Changing a nanobody against the Naegleria cyclin-dependent kinases regulatory subunit

The target, the cyclin-dependent kinases regulatory subunit from Naegleria: MSEDISKEFNYSDKYYDDQNEYRHVTLPREFGNRVFKHFDGKLLAEEEWRGIGIEMSRGWVHYGYSPSEHHILLFYRKFSGNGVTPRVKQEQQYQKIIEERETL

The starting nanobody, numbered sequentially along its chain: QVQLQESGGGLVQAGGSLRLSCATSTHSSSVNTMAWFRQAPGKEREFVAVLSLIEGTTDYANSVKNRFTISRDNAKNTVYLQMNSLKPEDTAVYYCAASANYRISRRPEDYGNWGQGTQVTVSS

Predicted structure:
């Protein structure tokens, strides 16, 4: 009967830039607006976003709320894989193709 | 660190009312849930009521349902327990407790911060 609201959280797929991985967590709108008000619009430390029921591996940093959609929390983390992010790998491959064409 | 201070206890005749207050020394966002527990001499600590400071949801022990009401002020720095239709068996030390967890809980072990308690005595 009693519902755990955290089961309604939506965790996005990860996306990347050159150095970081990102994701966002979408809370139910009413709950998310209450969270935003409760924390006075401040960024949440790890213990704080775990305290509202967000469950993610270590290293994620809350860096923003989506503009006009405060129930969407934005997270980043330093890419933890070996080497570079998928985006950097793709850019490196493209640059090699360009360099090979220029040495004709 | 959250510090909790209860007040409003005292002696009251059966059928009477009291309102307990629990003030926090900080407005820290690390407090997401507030609860009341009570302990009579020689008995185990017993859940009374709980309030989510985020969701506004409440829960009550069956023994106090419809007689006790947990609430908070607009500043979110004080939680109240309104106790109506008091009975001698409500006599106990009442404790407020705080948790950083969003989920309300009846279990004392889920609360990391406790007040020092306030005595409520209900005479027949």
């Amino acid at each position: 009967m009693s519902e755990d609201i955290s089961k309604e959280f939506n965790y996005s797929d990860k996306y990347y830039d050159d150095q970081n991985e990102y994701r966002h967590v979408t809370l139910p709108r009413e709950f998310g607006n209450r969270v935003f008000k409760h924390f006075d619009g401040k960024l949440l430390a790890e213990e704080e976003w775990r305290g509202i029921g967000i469950e993610m591996s270590r290293g994620w940093v809350h860096y923003g709320y989506s503009p006009s959609e405060h129930h969407i929390l934005l997270f980043y983390r330093k890419f933890s894989g070996n080497g570079v992010t998928p985006r950097v790998k793709q850019e490196q491959q493209y640059q090699k193709i360009i360099e090979e064409r220029e040495t004709l | 660190q959250v510090q909790l201070q209860e007040s409003g206890g005292g002696l009251v005749q059966a059928g009477g009312s009291l309102r307990l207050s629990c003030a926090t020394s900080t407005h820290s966002s690390s407090v997401n849930t507030m609860a009341w527990f009570r302990q009579a001499p020689g008995k185990e600590r017993e859940f009374v009521a709980v309030l989510s400071l985020i969701e506004g949801t409440t829960d009550y022990a069956n023994s106090v349902k419809n007689r006790f009401t947990i609430s908070r002020d607009n500043a979110k720095n004080t939680v109240y327990l309104q106790m109506n239709s008091l009975k001698p068996e409500d006599t106990a030390v009442y404790y407020c407790a705080a948790s950083a967890n969003y989920r309300i809980s009846r279990r004392p072990e889920d609360y990391g911060n406790w007040g020092q308690g306030t005595q409520v005595t209900v005479s027949s």

All structures and effects described here come from computation, not measurement, and may not reflect real binding.

Problem: In the binder, neither S30 in CDR1 nor G112 in CDR3 has a lasting contact with the target. What does S30R+G112A do?

Solution: The pair is predicted to be harmless but no help. R30 forms a salt bridge with target E47 and lies against E48, while A112 stays out of contact. A new salt bridge evidently need not bring a gain. The starting design remains the running best.

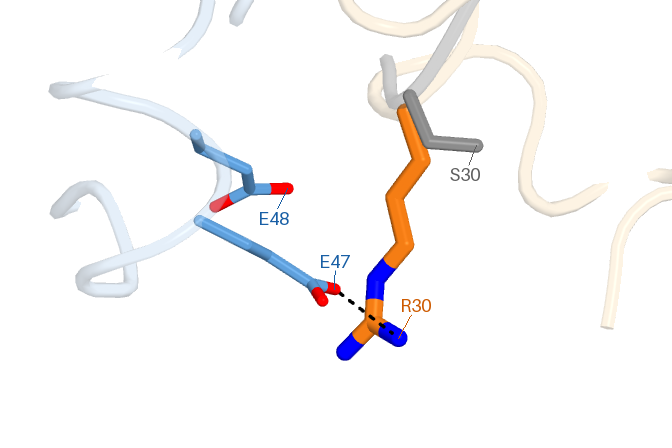
S30R beside target E47 and E48, with the old side chain in gray, the new one in orange and target residues in blue. The close-ups each come from a single predicted structure, whose polar contacts are dashed; the description keeps to bonds found in a majority of the models.

Problem: Binder L53 in CDR2 rests against target H38, and N101 in CDR3 grazes target G51. How does L53N+N101S fare?

Solution: Predicted binding is weaker, and the candidate is dropped. The model cannot place it reliably, so its contacts are unknown. Losing a nonpolar partner for H38 is a plausible cause, though this candidate cannot separate the changes.

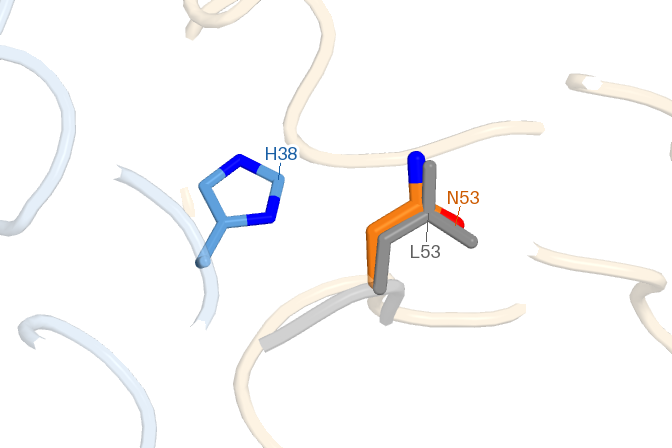
L53N beside target H38.

Problem: Binder S29 touches target F39 and hydrogen-bonds to E48, binder G56 is out of contact, and N101 grazes target G51. What comes of S29I+G56D+N101S?

Solution: Predicted binding is about the same, so the running best stands. D56 makes a salt bridge with target R34, I29 only brushes E48, and S101 still grazes G51. Gains and losses may cancel. That N101S is tolerated here points toward L53N as the earlier trouble.

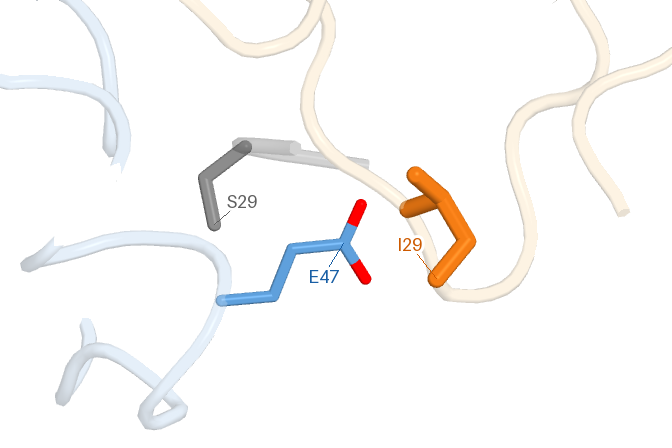
S29I near target E47, with the old binder laid onto the new pose.

Problem: Again binder S29 meets target F39 and E48, while S30 and G56 have no regular partner. What about S29I+S30R+G56D?

Solution: This combination is predicted to be helpful and becomes the running best. I29 lies against target E47 and E48, and D56 pairs with R34. R30 now rests along target H38 and F39, hydrogen-bonds to the H38 backbone, bridges to D40 and uses its own backbone to bond with E48. Binder Y102 loses a hydrogen bond to target S6. Each change has appeared before without a gain, so they may work together, perhaps by seating the arginine differently.

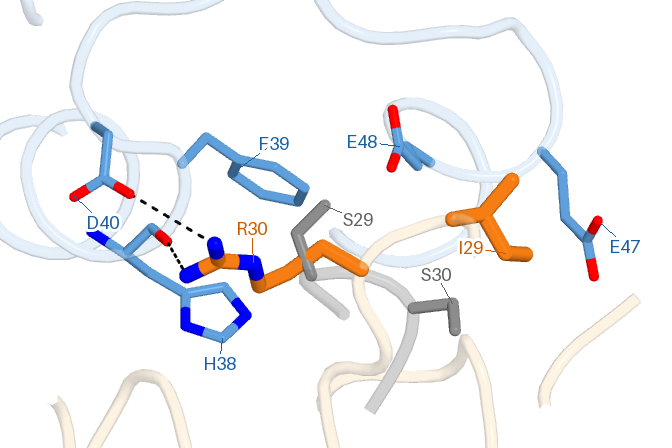
S30R and S29I with target H38, F39, D40, E47 and E48.

Problem: In CDR1, binder V31 hydrogen-bonds to target H38 through its backbone, and N32 also bonds to H38. What follows from V31P+N32S?

Solution: Predicted binding is stronger, and both changes are carried forward. P31 keeps the backbone bond, while S32 only skims target H38, F39 and I52. Binder R30 loses its bridge to target D40, and Y102 its contact with G53. The contacts do not explain the gain; proline may stiffen the loop, or serine may fit the space better.

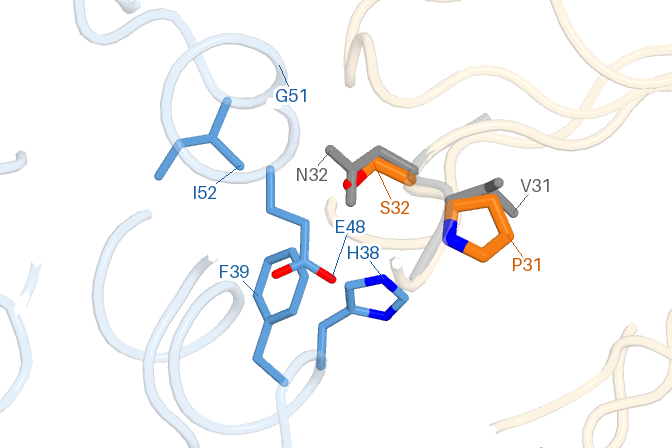
N32S and V31P with target H38, F39, E48, G51 and I52.

Problem: Binder R30 engages target H38, F39 and E48, and E55 in CDR2 touches target F31. What is the effect of R30H+E55Y?

Solution: The pair is predicted to be harmful and is not kept. H30 retains F39 and the backbone bond to E48 but loses H38, probably for lack of reach. Y55 lies against target F31 and R34, while binder D56 loses its salt bridge to R34. Either loss could matter.

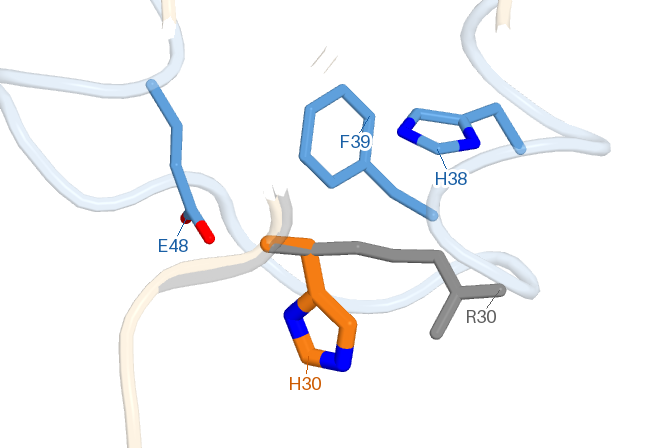
R30H with target H38, F39 and E48.

Problem: Binder S28 in CDR1 makes no lasting contact, and D56 pairs with target R34. Where does S28N+D56M lead?

Solution: Predicted binding hardly moves, and the running best stays. N28 brushes target E48, and M56 is out of contact. Elsewhere, binder R30 and K76 bridge to target D40, and K76 bonds to the backbone of target K37. The R34 salt bridge is either dispensable or offset by these gains.

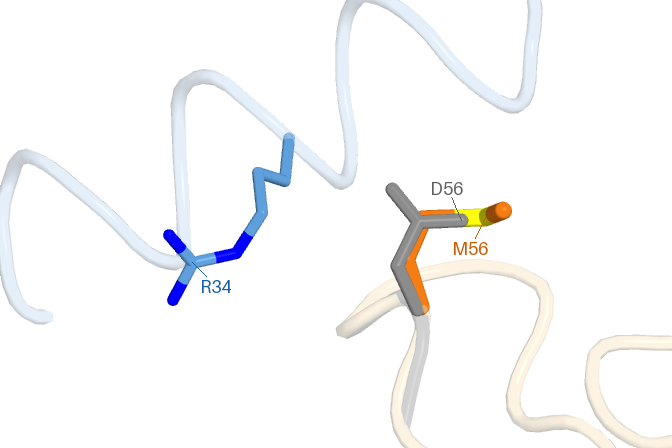
D56M beside target R34.

Problem: Binder I54 in CDR2 sits among F31, R34, V35 and H38 on a target helix, with a backbone bond to R34. A100 in CDR3 touches target E47. How does I54L+A100R turn out?

Solution: Predicted binding is much weaker, so both changes are discarded. L54 keeps those neighbours and adds target I52, but loses the backbone bond. R100 touches E47 without forming a salt bridge, and binder R30 regains target D40. Leucine's different branching may fit poorly, or arginine may crowd a space suited to alanine.

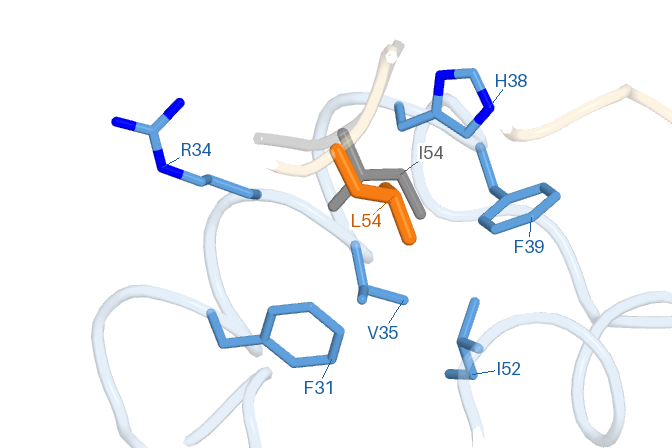
I54L among target F31, R34, V35, H38, F39 and I52.

Problem: Neither T33 in the binder's CDR1 nor I104 in its CDR3 holds a contact with the target. What does T33S+I104K bring?

Solution: The candidate is predicted to be helpful and takes over as the running best. Neither new residue touches the target consistently. Binder I54 gains target I52, while Y102 loses a hydrogen bond to the backbone of target I5. The effect may be indirect, through loop shape, and cannot be assigned to either change.

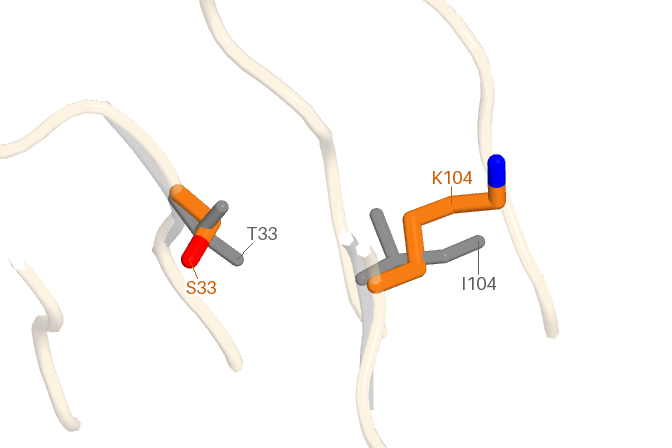
T33S and I104K, with no target residue close enough to be drawn.

Problem: Binder I54 now nestles among target F31, V35, H38 and I52, and N101 still grazes G51. What happens with I54W+N101Y?

Solution: The model predicts far weaker binding, and the running best holds. W54 keeps those partners and adds target R34, but binder L53 loses H38. Y101 merely grazes G51. The large indole may push CDR2 out of position, even while touching more of the target.

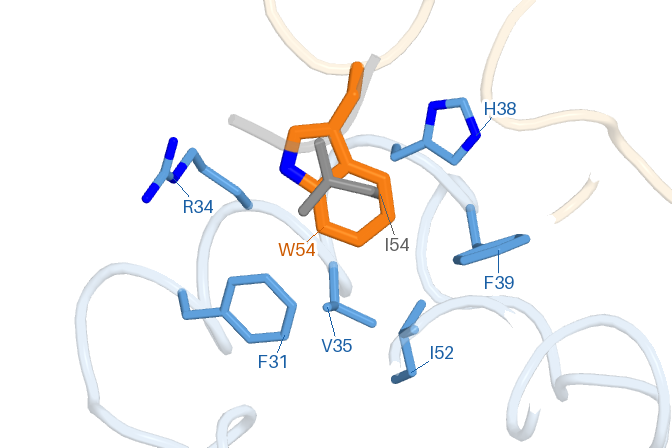
I54W among target F31, R34, V35, H38, F39 and I52.

Problem: Binder Y102 in CDR3 lies against target I5, F31 and I52 and shares a backbone-to-backbone hydrogen bond with G51. R30 holds target H38, F39 and E48. What does R30S+Y102R do?

Solution: This is predicted to be very harmful and is set aside. R102 has only a faint contact with G51, and S30 loses H38. Binder I54 loses target V35, though E55 settles against F31. A charged side chain probably suits the nonpolar patch poorly, but both ends of the interface suffer at once.

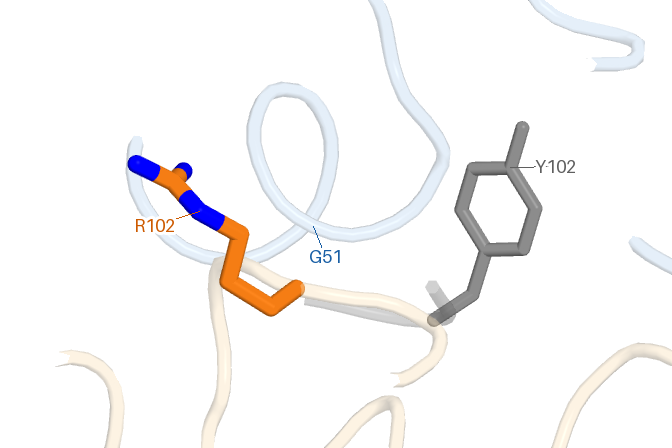
Y102R near target G51, with the old binder laid onto the new pose.

Problem: Binder E55 lightly touches target F31 and R34, and R103 in CDR3 forms a salt bridge with D4 in a target loop. How does E55Y+R103F compare?

Solution: Predicted binding weakens, and neither change is kept. Y55 sits more fully against F31 and R34, while F103 touches D4 with no charge to offer it. Binder I54 loses target I52, and Y102 trades its packing against I5 for a bond to that residue's backbone. The lost charge pair is a likely cost, although E55Y has now appeared in two weaker candidates.

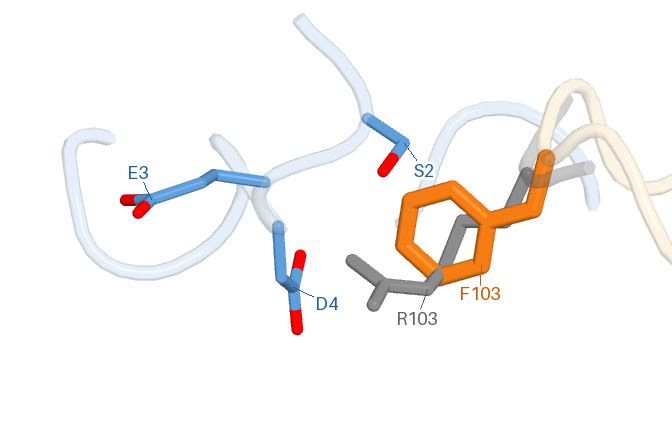
R103F beside target S2, E3 and D4.

Problem: Binder P31 bonds through its backbone to target H38, N101 grazes G51, and Y102 covers target I5, F31 and I52. What comes of P31N+N101L+Y102W?

Solution: Together they are predicted to be harmful, leaving the running best in place. All three new residues keep their predecessors' contacts, though binder I54 loses target I52. The contacts explain little; a looser CDR1 or the bulkier ring could be responsible.

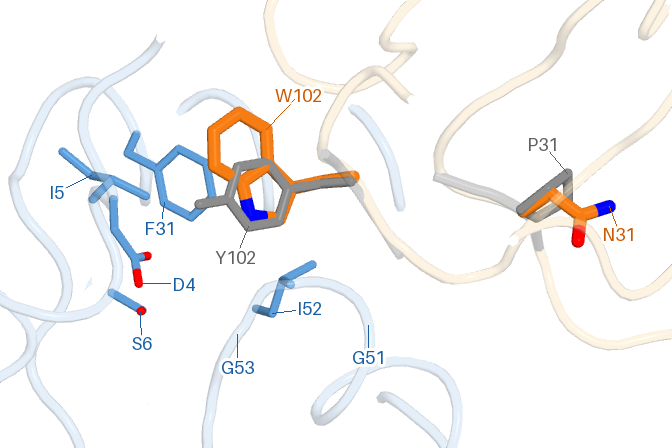
Y102W and P31N with target D4, I5, S6, F31, G51, I52 and G53.

Problem: Binder S32 skims target H38, F39 and I52, while Y102 meets I5, F31, I52 and the G51 backbone. What about S32M+Y102F?

Solution: Predicted binding is weaker, so the candidate goes no further. F102 preserves the tyrosine's contacts, and M32 reaches target F39, E48, G51 and I52. Binder R30 regains target D40, but I54 loses V35 and I52. Methionine may displace its neighbour, though a cost from the missing hydroxyl cannot be excluded.

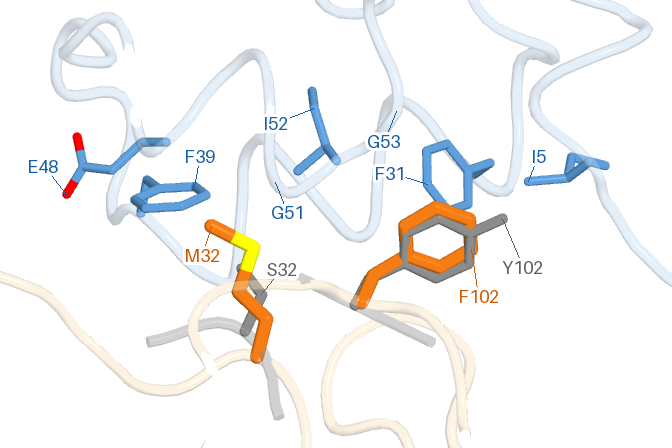
Y102F and S32M with target I5, F31, F39, E48, G51, I52 and G53.

Problem: Binder R30 bonds to target H38 and E48 and rests against F39, with S32 in light contact nearby. What is the effect of R30L+S32I?

Solution: A large loss of binding is predicted, and the pair is rejected. L30 keeps only F39, and I32 presses against target F39 and G51. Binder I54 exchanges target I52 for R34, Y102 loses F31 but bonds to D4, and E55 gains F31. Lost hydrogen bonds and extra bulk at 32 probably shift the fit.

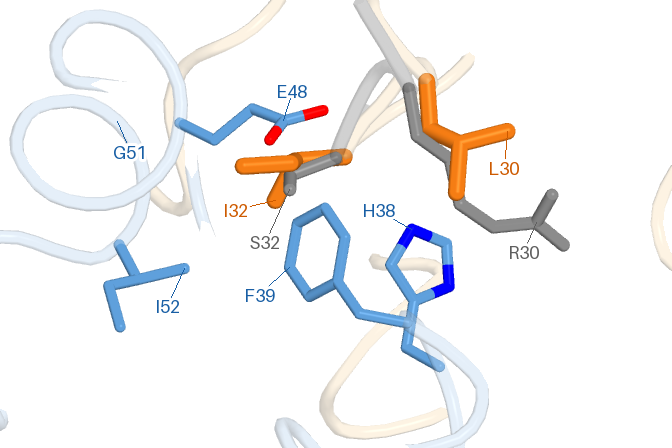
R30L and S32I with target H38, F39, E48, G51 and I52.

Problem: Binder S32 and I54 both border target H38 and I52, with I54 also against F31 and V35. How does S32F+I54W fare?

Solution: It is predicted to be severely harmful and is not adopted. No dependable pose emerges, so there are no contacts to read. Two large rings aimed at the same stretch of target may simply not fit.

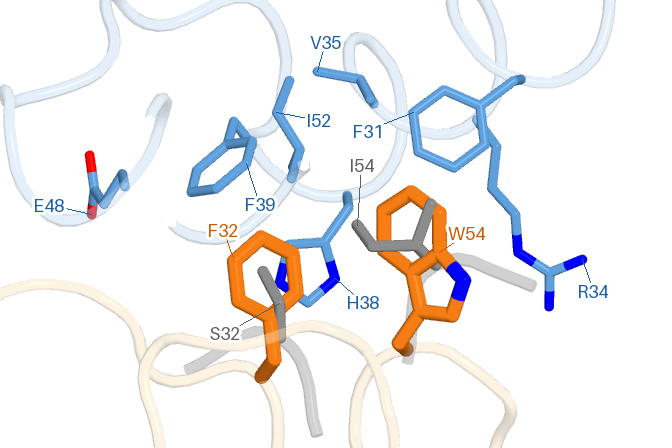
I54W and S32F with target F31, R34, V35, H38, F39, E48 and I52.

Problem: Binder N101 grazes target G51, and Y102 covers I5, F31 and I52. What happens when N101Y+Y102N swaps them?

Solution: Predicted binding falls, and the running best is retained. Y101 lies against G51, while N102 keeps the backbone bond to G51 but none of the nonpolar contacts. Binder R103 loses its bridge to target D4. New contacts from binder R30, E55 and K76 to target D40, F31 and K37, respectively, do not compensate. The ring seems to belong at 102.

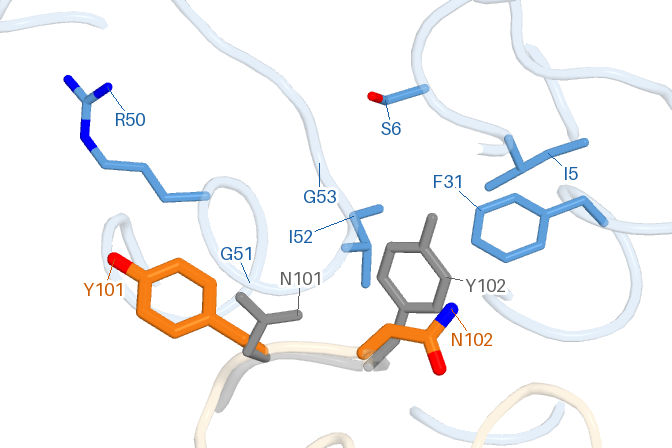
Y102N and N101Y with target I5, S6, F31, R50, G51, I52 and G53.

Problem: Binder R30 bonds to the backbone of target H38, S32 skims H38, F39 and I52, and N101 grazes G51. Where does R30K+S32N+N101Q lead?

Solution: Predicted binding is much weaker, and the changes are left behind. K30 keeps target H38, F39 and E48 as partners but loses the bond to the H38 backbone. N32 bonds to H38, Q101 grazes G51, and binder Y102 gains a bond to the backbone of target I5. Positive charge alone may not replace arginine's hydrogen-bonding group, though the other changes could share the blame.

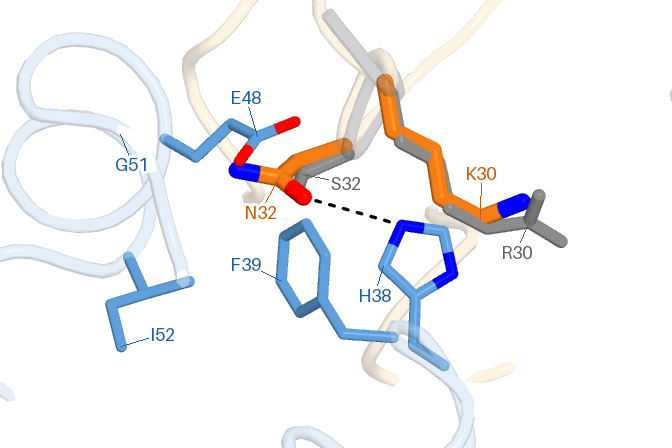
R30K and S32N with target H38, F39, E48, G51 and I52.

Problem: Binder R30 lies along target H38 and F39 and bonds to E48, while S32 lightly touches H38, F39 and I52. What does R30E+S32G do?

Solution: The pair is predicted to be harmful and is dropped. E30 retains F39 and the backbone bond to E48 but loses H38, and G32 is out of contact. Like every replacement for R30, glutamate lacks the bond to the H38 backbone, and it also brings negative charge toward an acidic region.

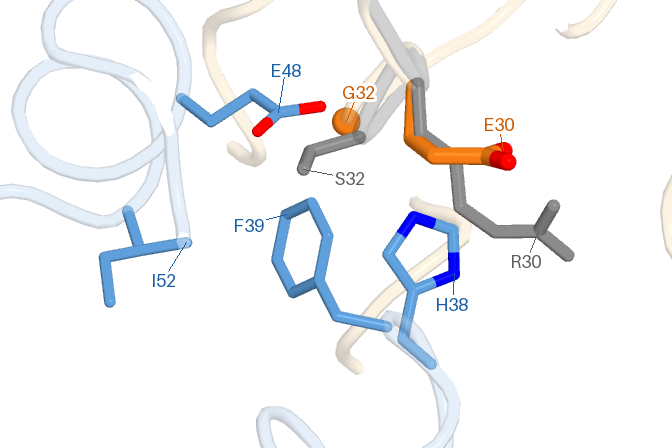
R30E and S32G with target H38, F39, E48 and I52.

The overall best design carries S29I+S30R+V31P+N32S+T33S+G56D+I104K. Its interface is modelled with confidence, and its predicted binding is far stronger than that of the start.

Its sequence is: QVQLQESGGGLVQAGGSLRLSCATSTHSIRPSSMAWFRQAPGKEREFVAVLSLIEDTTDYANSVKNRFTISRDNAKNTVYLQMNSLKPEDTAVYYCAASANYRKSRRPEDYGNWGQGTQVTVSS

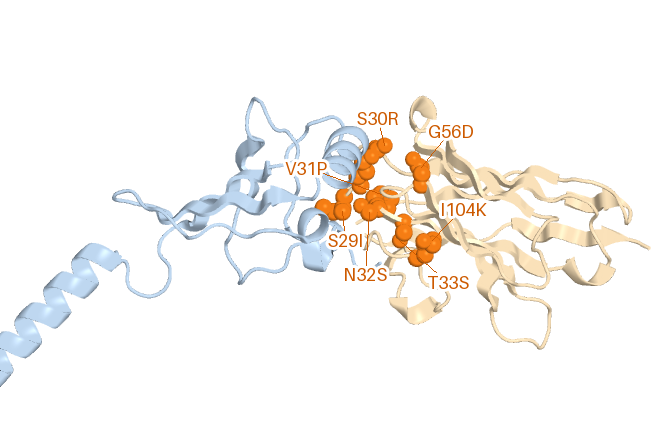
The whole final complex, with the target in pale blue, the binder in pale orange and the side chains that differ from the start as orange spheres.

What does this target want from a binder? Changes always came in groups, so preferences at single positions are inferences. In CDR1, the predictions favor arginine at 30, long enough to lie along target H38 and F39 and bond to the H38 backbone. They favor it flanked by isoleucine at 29, against target E47 and E48, and proline at 31, with a small serine at 32.

In CDR2, they favor leucine at 53 against target H38, and isoleucine at 54 among F31, V35, H38 and I52. Aspartate at 56 pairs with target R34 but appears replaceable. In CDR3, they favor a small alanine at 100 beside target E47, tyrosine at 102 over I5, F31 and I52 with its backbone bonded to G51, and a positive arginine at 103 for D4. Binder S33 and K104 are favored as a pair despite lying outside the contacts.

The predictions argue against bulk at binder positions 32 and 54, against replacing R30, and against giving up the ring at 102 or the charge at 103. Added contacts repeatedly accompany weaker predicted binding, so preserving the fit of these central residues appears to matter more than touching more of the target.